Engineer: The target is a copper/zinc superoxide dismutase from Bacillota, with this sequence: MSDEKVVVNMLNQKGEDSGTATFEEGDGKVKVTVDFHGLPEGEFAMHIHEYGAASPEEEFADAKSHFNPTGVDHGKKSENGPHLGDLPNIEVPASGDFKGVYEIEGLSLKEDAKYSLHNEGNGTALIVHTGADDYISQPTGDAGGRQLGGVIFPAK

The starting design is a 65-residue minibinder: QSFAELFLDLFKNDPDYLKRELENDLKAEIVLFDPDYHEAFFKYDGWRFYLYKQNGEYKVKVRRR

Computed backbone of the complex, before any changes:
Amino acid sequence: MSDEKVVVNMLNQKGEDSGTATFEEGDGKVKVTVDFHGLPEGEFAMHIHEYGAASPEEEFADAKSHFNPTGVDHGKKSENGPHLGDLPNIEVPASGDFKGVYEIEGLSLKEDAKYSLHNEGNGTALIVHTGADDYISQPTGDAGGRQLGGVIFPAK
Amino acid sequence: QSFAELFLDLFKNDPDYLKRELENDLKAEIVLFDPDYHEAFFKYDGWRFYLYKQNGEYKVKVRRR
């Protein structure tokens, strides 16, 4: 059995299918390929969250806070790599379709890894917010609410 | 002032106080409470309150169950 690939099904606030995010691990990196549809035009933050639940009826609040296993300051990581759960903002055109590819170092799909997306059994979820991360150091910005959610690994 | 506006004002200005009131006096079900990320979601008296911040403005969505 391989845990090197996970397909995340993304739902919008109405519980409708809004595409996928595919996580694949190789060469010490996690590649994330997103293929979203039905989004409004705009720039939106996208984050990995620390709990493997993503219910539209709870505004995806059951995914809880950002996945930050290092326990350092939120938004204080200077480089992009080991923010671990923070991905670049997505820019959705008027069509509402967005495709992107990202690579994340320091995370792993393997359960026994130091910074595993299994998160010691709590799981993880991918969330797209309603606003962009404005990169202001404090607070972490006005990313808005949560418009898409999908479970990467479910909470036990 | 509605409960939604009151909760939003407290979340913005004194989130520690709001959390204590939700837990101790109101006995709300807290699903998310993260003032550093400007988000909270809790259930009280048959309503769901989702607090968040967008474009510098705090907002609240209120829905019945």
């Amino acid at each position: 059995m391989s845990d090197e690939k996970v397909v995340v099904n993304m739902l919008n606030q109405k519980g409708e299918d809004s595409g996928t995010a595919t996580f694949e691990e190789g060469d010490g990196k996690v590649k994330v390929t997103v293929d979203f549809h039905g989004l409004p035009e705009g720039e939106f933050a996208m984050h990995i969250h620390e709990y493997g639940a993503a219910s539209p009826e709870e505004e995806f609040a059951d995914a809880k806070s950002h996945f930050n296993p290092t326990g350092v300051d939120h938004g204080k990581k200077s480089e992009n790599g080991p923010h671990l759960g923070d991905l670049p903002n997505i820019e959705v055109p008027a069509s509402g379709d967005f495709k992107g590819v990202y690579e994340i170092e320091g995370l792993s799909l393997k359960e026994d890894a130091k910074y595993s997306l299994h998160n010691e059994g709590n799981g993880t979820a991918l969330i797209v917010h309603t606003g962009a991360d404005d990169y202001i150091s404090q607070p972490t910005g006005d990313a808005g609410g949560r418009q898409l959610g999908g479970v990467i690994f479910p909470a036990k | 002032q509605s409960f939604a506006e009151l909760f939003l004002d407290l979340f913005k200005n004194d989130p520690d106080y709001l959390k204590r009131e939700l837990e101790n006096d109101l006995k709300a079900e807290i699903v998310l409470f993260d003032p550093d990320y400007h988000e909270a979601f809790f259930k009280y008296d048959g309503w769901r309150f989702y607090l968040y911040k967008q474009n510098g403005e705090y907002k609240v969505k209120v829905r019945r169950r």

How does it sit?

Analyst: Its strands lie against a surface made mostly of loops. Binder V31, L32 and F41 gather around target A61, while K43, R48 and K61 meet the target's acidic E57 to E59. Binder Y50 through Q54 follow the target loop from D142 to R146, and binder E39 pairs with R146. The structures and binding effects here are all predictions and may be mistaken.

Engineer: With that as the reference, the first round changes binder Y to F at position 37 and K to E at position 61. What happens?

Analyst: The pair is predicted to be deleterious. F37 keeps the loop tyrosine's packing against target H66, H74 and T140. On the fourth strand, however, a salt bridge to target E59 gives way to neighbouring negative charges, the likelier cause. Binder Y50 also loses its hydrogen bond to the backbone of target R146.

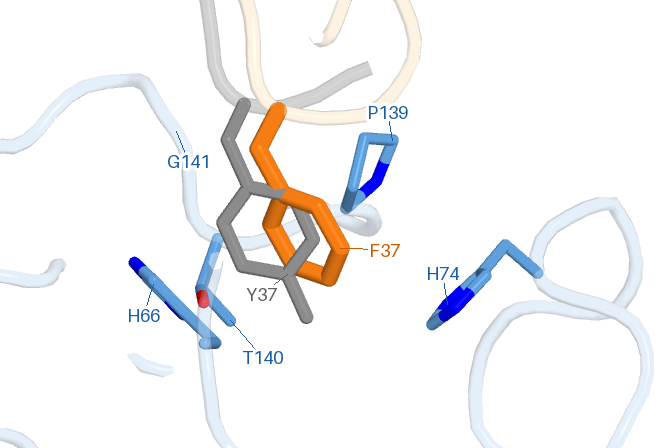
Y to F at position 37 near target H66, H74 and T140, with the old side chain gray, the new one orange and target residues blue. In every panel, a dashed line is a polar contact in that particular model; the description keeps to bonds found in a majority of the models.

Engineer: What about Y to F at position 37 with E to Y at position 39?

Analyst: That is predicted to be strongly deleterious, leaving no reliable placement for the binder. Tyrosine cannot replace the second-strand salt bridge from E39 to target R146. Since F37 keeps its contacts in the previous round, I suspect the lost charge.

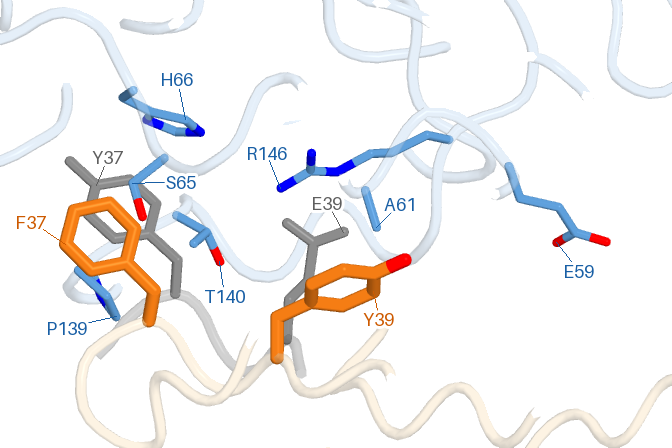
Y to F at position 37 and E to Y at position 39, with target H66, T140 and R146.

Engineer: Next come R to P at position 48 and Y to R at position 50.

Analyst: The prediction is strongly deleterious, with no dependable complex. In the reference's third strand, R48 hydrogen-bonds to the backbone of target E57, and Y50 rests on target E59 and G145. Proline may disrupt the strand, while arginine replaces a flat ring with a positive charge near target R146. Either could be responsible.

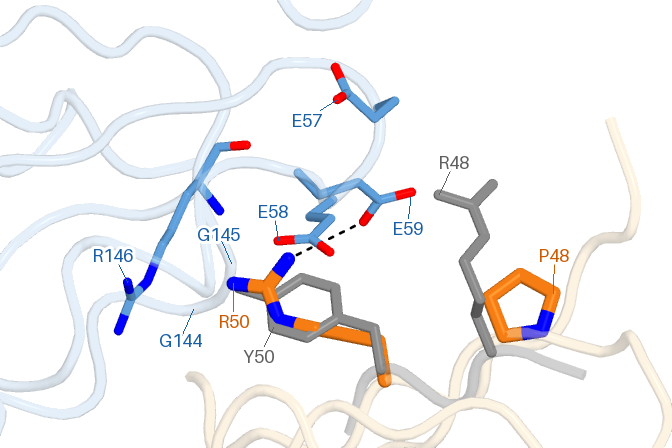
R to P at position 48 and Y to R at position 50, with target E57, E59, G145 and R146.

Engineer: How do L to N at position 32 and D to Q at position 36 fare?

Analyst: They are predicted to be highly deleterious, and the binding arrangement becomes uncertain. First-strand L32 lies against target A61 and K64, whereas loop residue D36 only grazes target H74 and T140. Trading leucine's hydrophobic packing for a polar amide seems the larger loss.

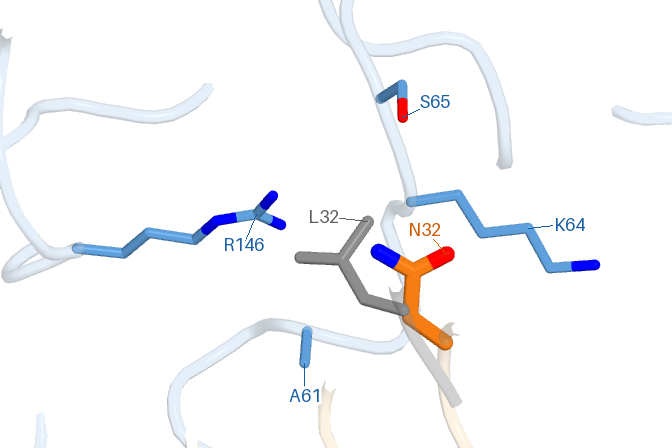
L to N at position 32, with target A61, K64 and S65.

Engineer: And V to Y at position 31 with F to Y at position 41?

Analyst: Together they are predicted to be deleterious. First-strand V31 fits against target A61 and D62, but tyrosine, perhaps too bulky, only brushes A61 and K64. On the second strand, Y41 gains a hydrogen bond to target E58 but gives up packing on E59. Binder Y50 loses its bond to target R146 here too.

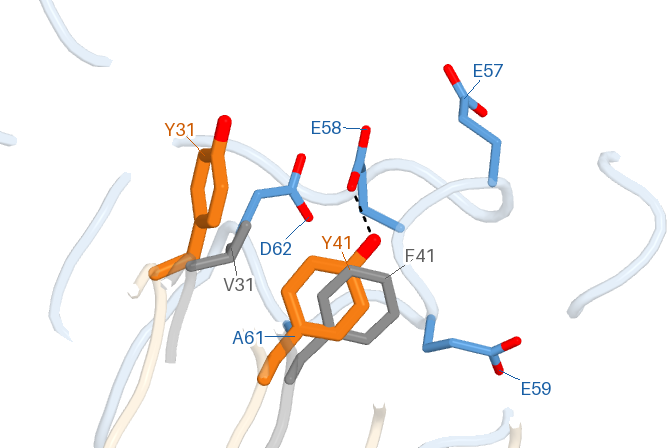
V to Y at position 31 and F to Y at position 41, with target E58, E59, A61 and D62.

Engineer: Suppose we take F to M at position 41 and R to F at position 48.

Analyst: The predicted effect is severely deleterious, and no convincing pose emerges. Flexible methionine may not match the ring of F41 across target E58, E59 and A61. Phenylalanine cannot make arginine's hydrogen bond to target E57 either, so the blame cannot be assigned.

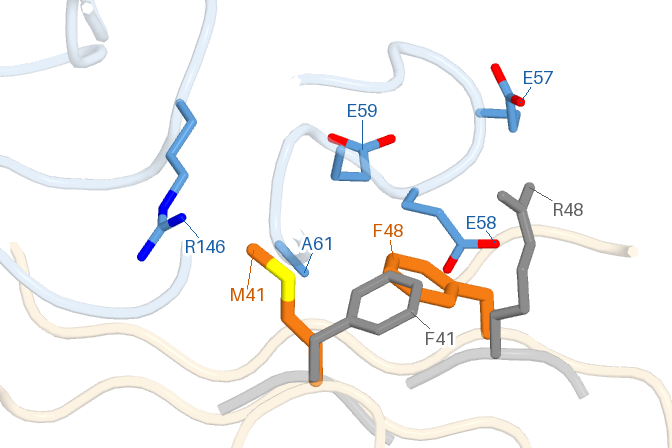
F to M at position 41 and R to F at position 48, with target E57, E58, E59 and A61.

Engineer: What follows from K to Y at position 43 and Y to F at position 52?

Analyst: This round is predicted to be beneficial and becomes the reference. On the second strand, lysine's salt bridge to target E58 is replaced by a hydrogen bond plus packing against that glutamate. Third-strand F52 covers target G144 and G145 as tyrosine does. Binder V31 now reaches target E58, and R48 gains a salt bridge to target E59. A closer fit around the acidic loop may explain the gain, though neither substitution is isolated.

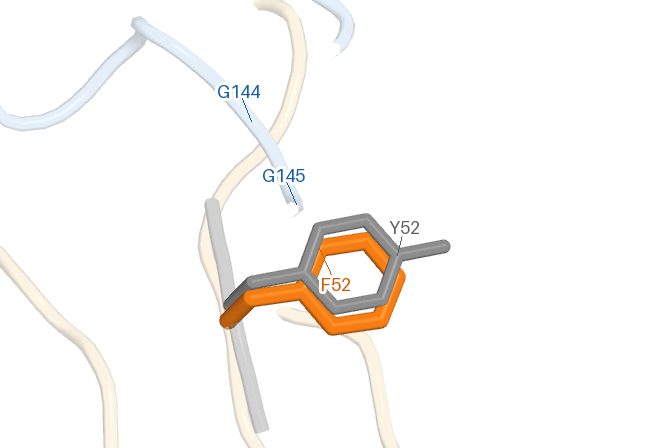
Y to F at position 52, with target G144 and G145.

Engineer: From there, what about R to E at position 48 and K to Q at position 53?

Analyst: They are predicted to be neutral, so the reference stays. E48 gives up arginine's bonds to target E57 and E59 and puts like charge near E59. Third-strand Q53 loses lysine's packing and salt bridge with target D142, retaining the backbone hydrogen bond to target G144. The contacts do not explain why this costs so little.

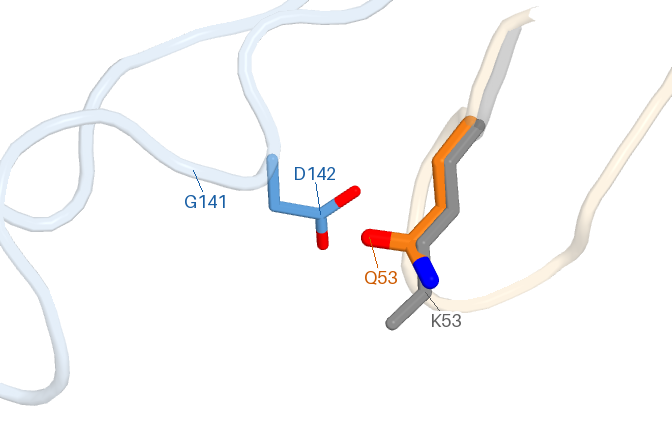
K to Q at position 53, with target G141 and D142.

Engineer: Now Y to D at position 50 and R to N at position 63?

Analyst: That combination is predicted to be strongly deleterious, without a trustworthy pose. Fourth-strand R63 has no lasting target contact, so suspicion falls on position 50. Aspartate removes the ring lying on target E59 and G145 and brings negative charge toward E59.

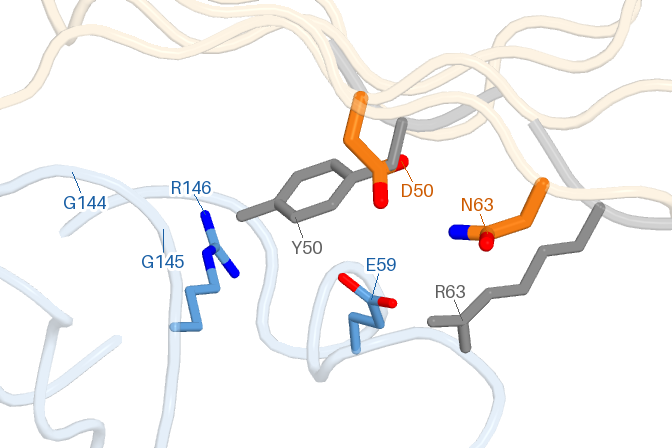
Y to D at position 50 and R to N at position 63, with target E59, G145 and R146.

Engineer: How about Y to N at position 43 with K to R at position 53?

Analyst: These are predicted to be highly deleterious, and the binder's placement is unresolved. Arginine preserves the charge facing target D142, while asparagine lacks tyrosine's reach and broad face for target E58. Position 43 looks likelier to matter, although the bulkier arginine could contribute.

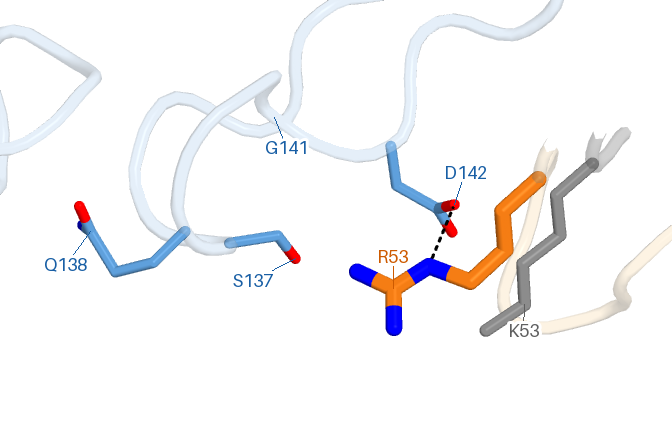
K to R at position 53, with target G141 and D142.

Engineer: The next round has Y to W at position 37 and E to F at position 39.

Analyst: It is predicted to be strongly deleterious, again with no credible complex. Reference Y37 hydrogen-bonds to target H66 and lies against P139 and T140, where tryptophan may crowd. Both aromatic replacements of E39 accompany large losses, suggesting its salt bridge to target R146 matters, but both come with changes at position 37.

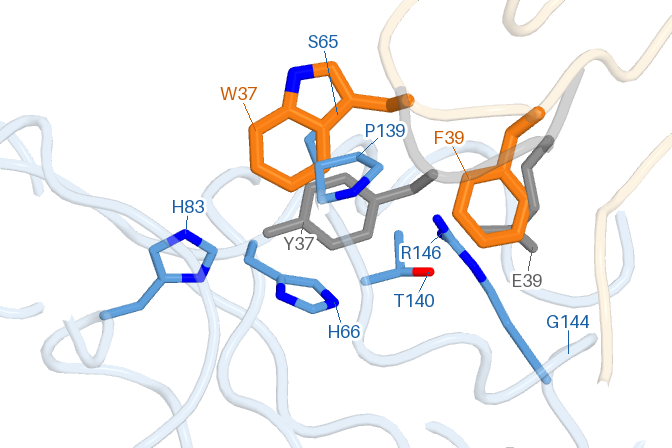
Y to W at position 37 and E to F at position 39, with target H66, P139, T140 and R146.

Engineer: What do Y to D at position 37 and Y to R at position 43 do?

Analyst: Their predicted effect is deleterious. D37 only skims the target around H66 and T140. R43 makes a salt bridge to target E58 but lacks tyrosine's packing. Binder V31 also loses E58, and the R48 salt bridge shifts from target E59 to E58. This suggests charge pairing at position 43 is less useful than the ring.

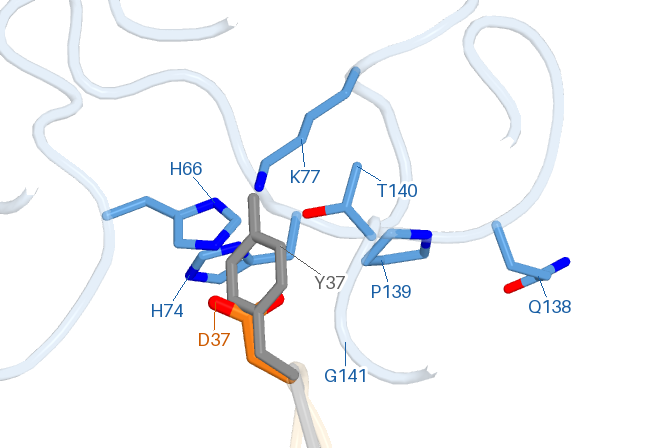
Y to D at position 37, with target H66, K77, P139 and T140.

Engineer: And D to Q at position 36 alongside R to H at position 48?

Analyst: The outcome is predicted to be neutral. Q36 just grazes target P139, and binder H38 shifts from target G141 to P139. H48 drops arginine's bonds and only brushes target E57, again suggesting they are dispensable. Tolerance of Q36 here also points toward N32 as the earlier problem.

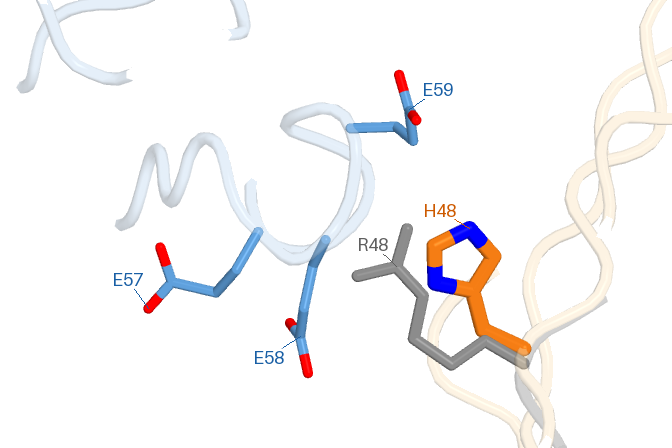
R to H at position 48, with target E57, E58 and E59.

Engineer: What of V to I at position 31 and Y to F at position 50?

Analyst: They are predicted to be deleterious. I31 still meets target E58, A61 and D62, and F50 still lies on target E59 and G145. Binder R48 gains packing on E59 while H38 loses target G141. These small shifts give no clear explanation.

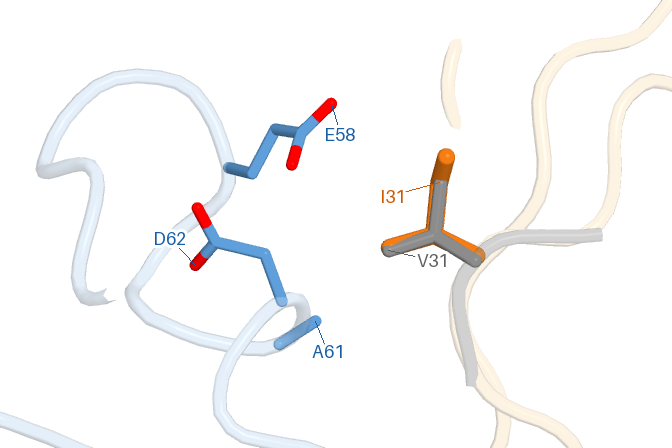
V to I at position 31, with target E58, A61 and D62.

Engineer: Then V to A at position 31 with N to D at position 55?

Analyst: The pair is predicted to be severely deleterious. A31 makes no stable contact, while binder L32 loses packing on target A61 and Y43 on target E58. Loop residue D55 gains a backbone hydrogen bond to target D142, and binder Y37 and Q54 reach target H83 and G131, respectively. Those gains apparently cannot offset loosening the patch around valine.

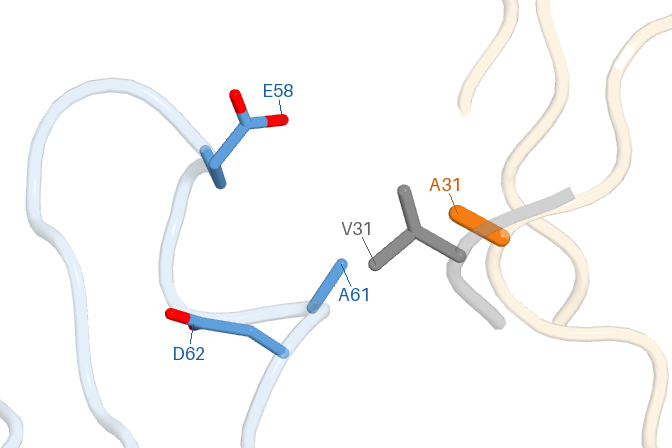
V to A at position 31, with target E58, A61 and D62.

Engineer: How do Y to E at position 37 and K to M at position 53 compare?

Analyst: They are predicted to be beneficial and become the reference. E37 trades tyrosine's hydrogen bond and packing for light contact with target H66 and H74. M53 keeps the backbone bond to target G144 but loses contact with G141 and D142, and binder R48 loses its salt bridge. The contacts do not explain the gain, and neither substitution can be credited alone.

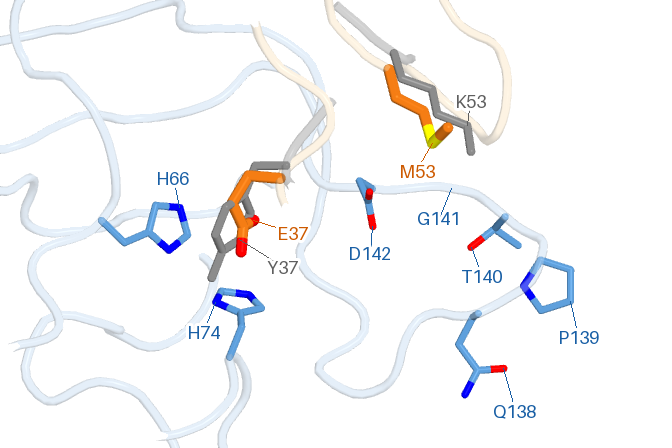
Y to E at position 37 and K to M at position 53, with target H66, H74, G141 and D142.

Engineer: Which design is best overall?

Analyst: That one, carrying E37, Y43, F52 and M53. It is predicted to bind far better than the start, with a confidently modelled interface: QSFAELFLDLFKNDPDYLKRELENDLKAEIVLFDPDEHEAFFYYDGWRFYLFMQNGEYKVKVRRR

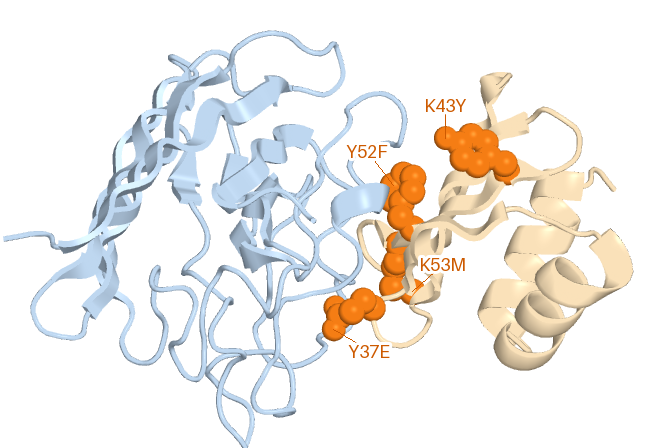
The whole final complex, with the target pale blue, the binder pale orange and side chains that differ from the start as orange spheres.

Engineer: What does this target want from a binder?

Analyst: The predictions favor close packing around target E58 to A61, using binder V31, L32, F41 and Y43, with rings at positions 50 and 52 over target G144 and G145. They favor retaining binder E39 opposite target R146 and K61 opposite target E59. Binder D34 and Q54 hydrogen-bond to target S65 and T130, but are never varied.

Position 37 can do without its ring, position 48 without its positive charge, and position 53 without its salt bridge, keeping its backbone bond to target G144. Since all substitutions come in pairs, the warnings are inferences: avoid resizing V31, putting polar groups at position 32, replacing Y43 or Y50 with short polar or charged side chains, and removing or reversing the charges at positions 39 and 61.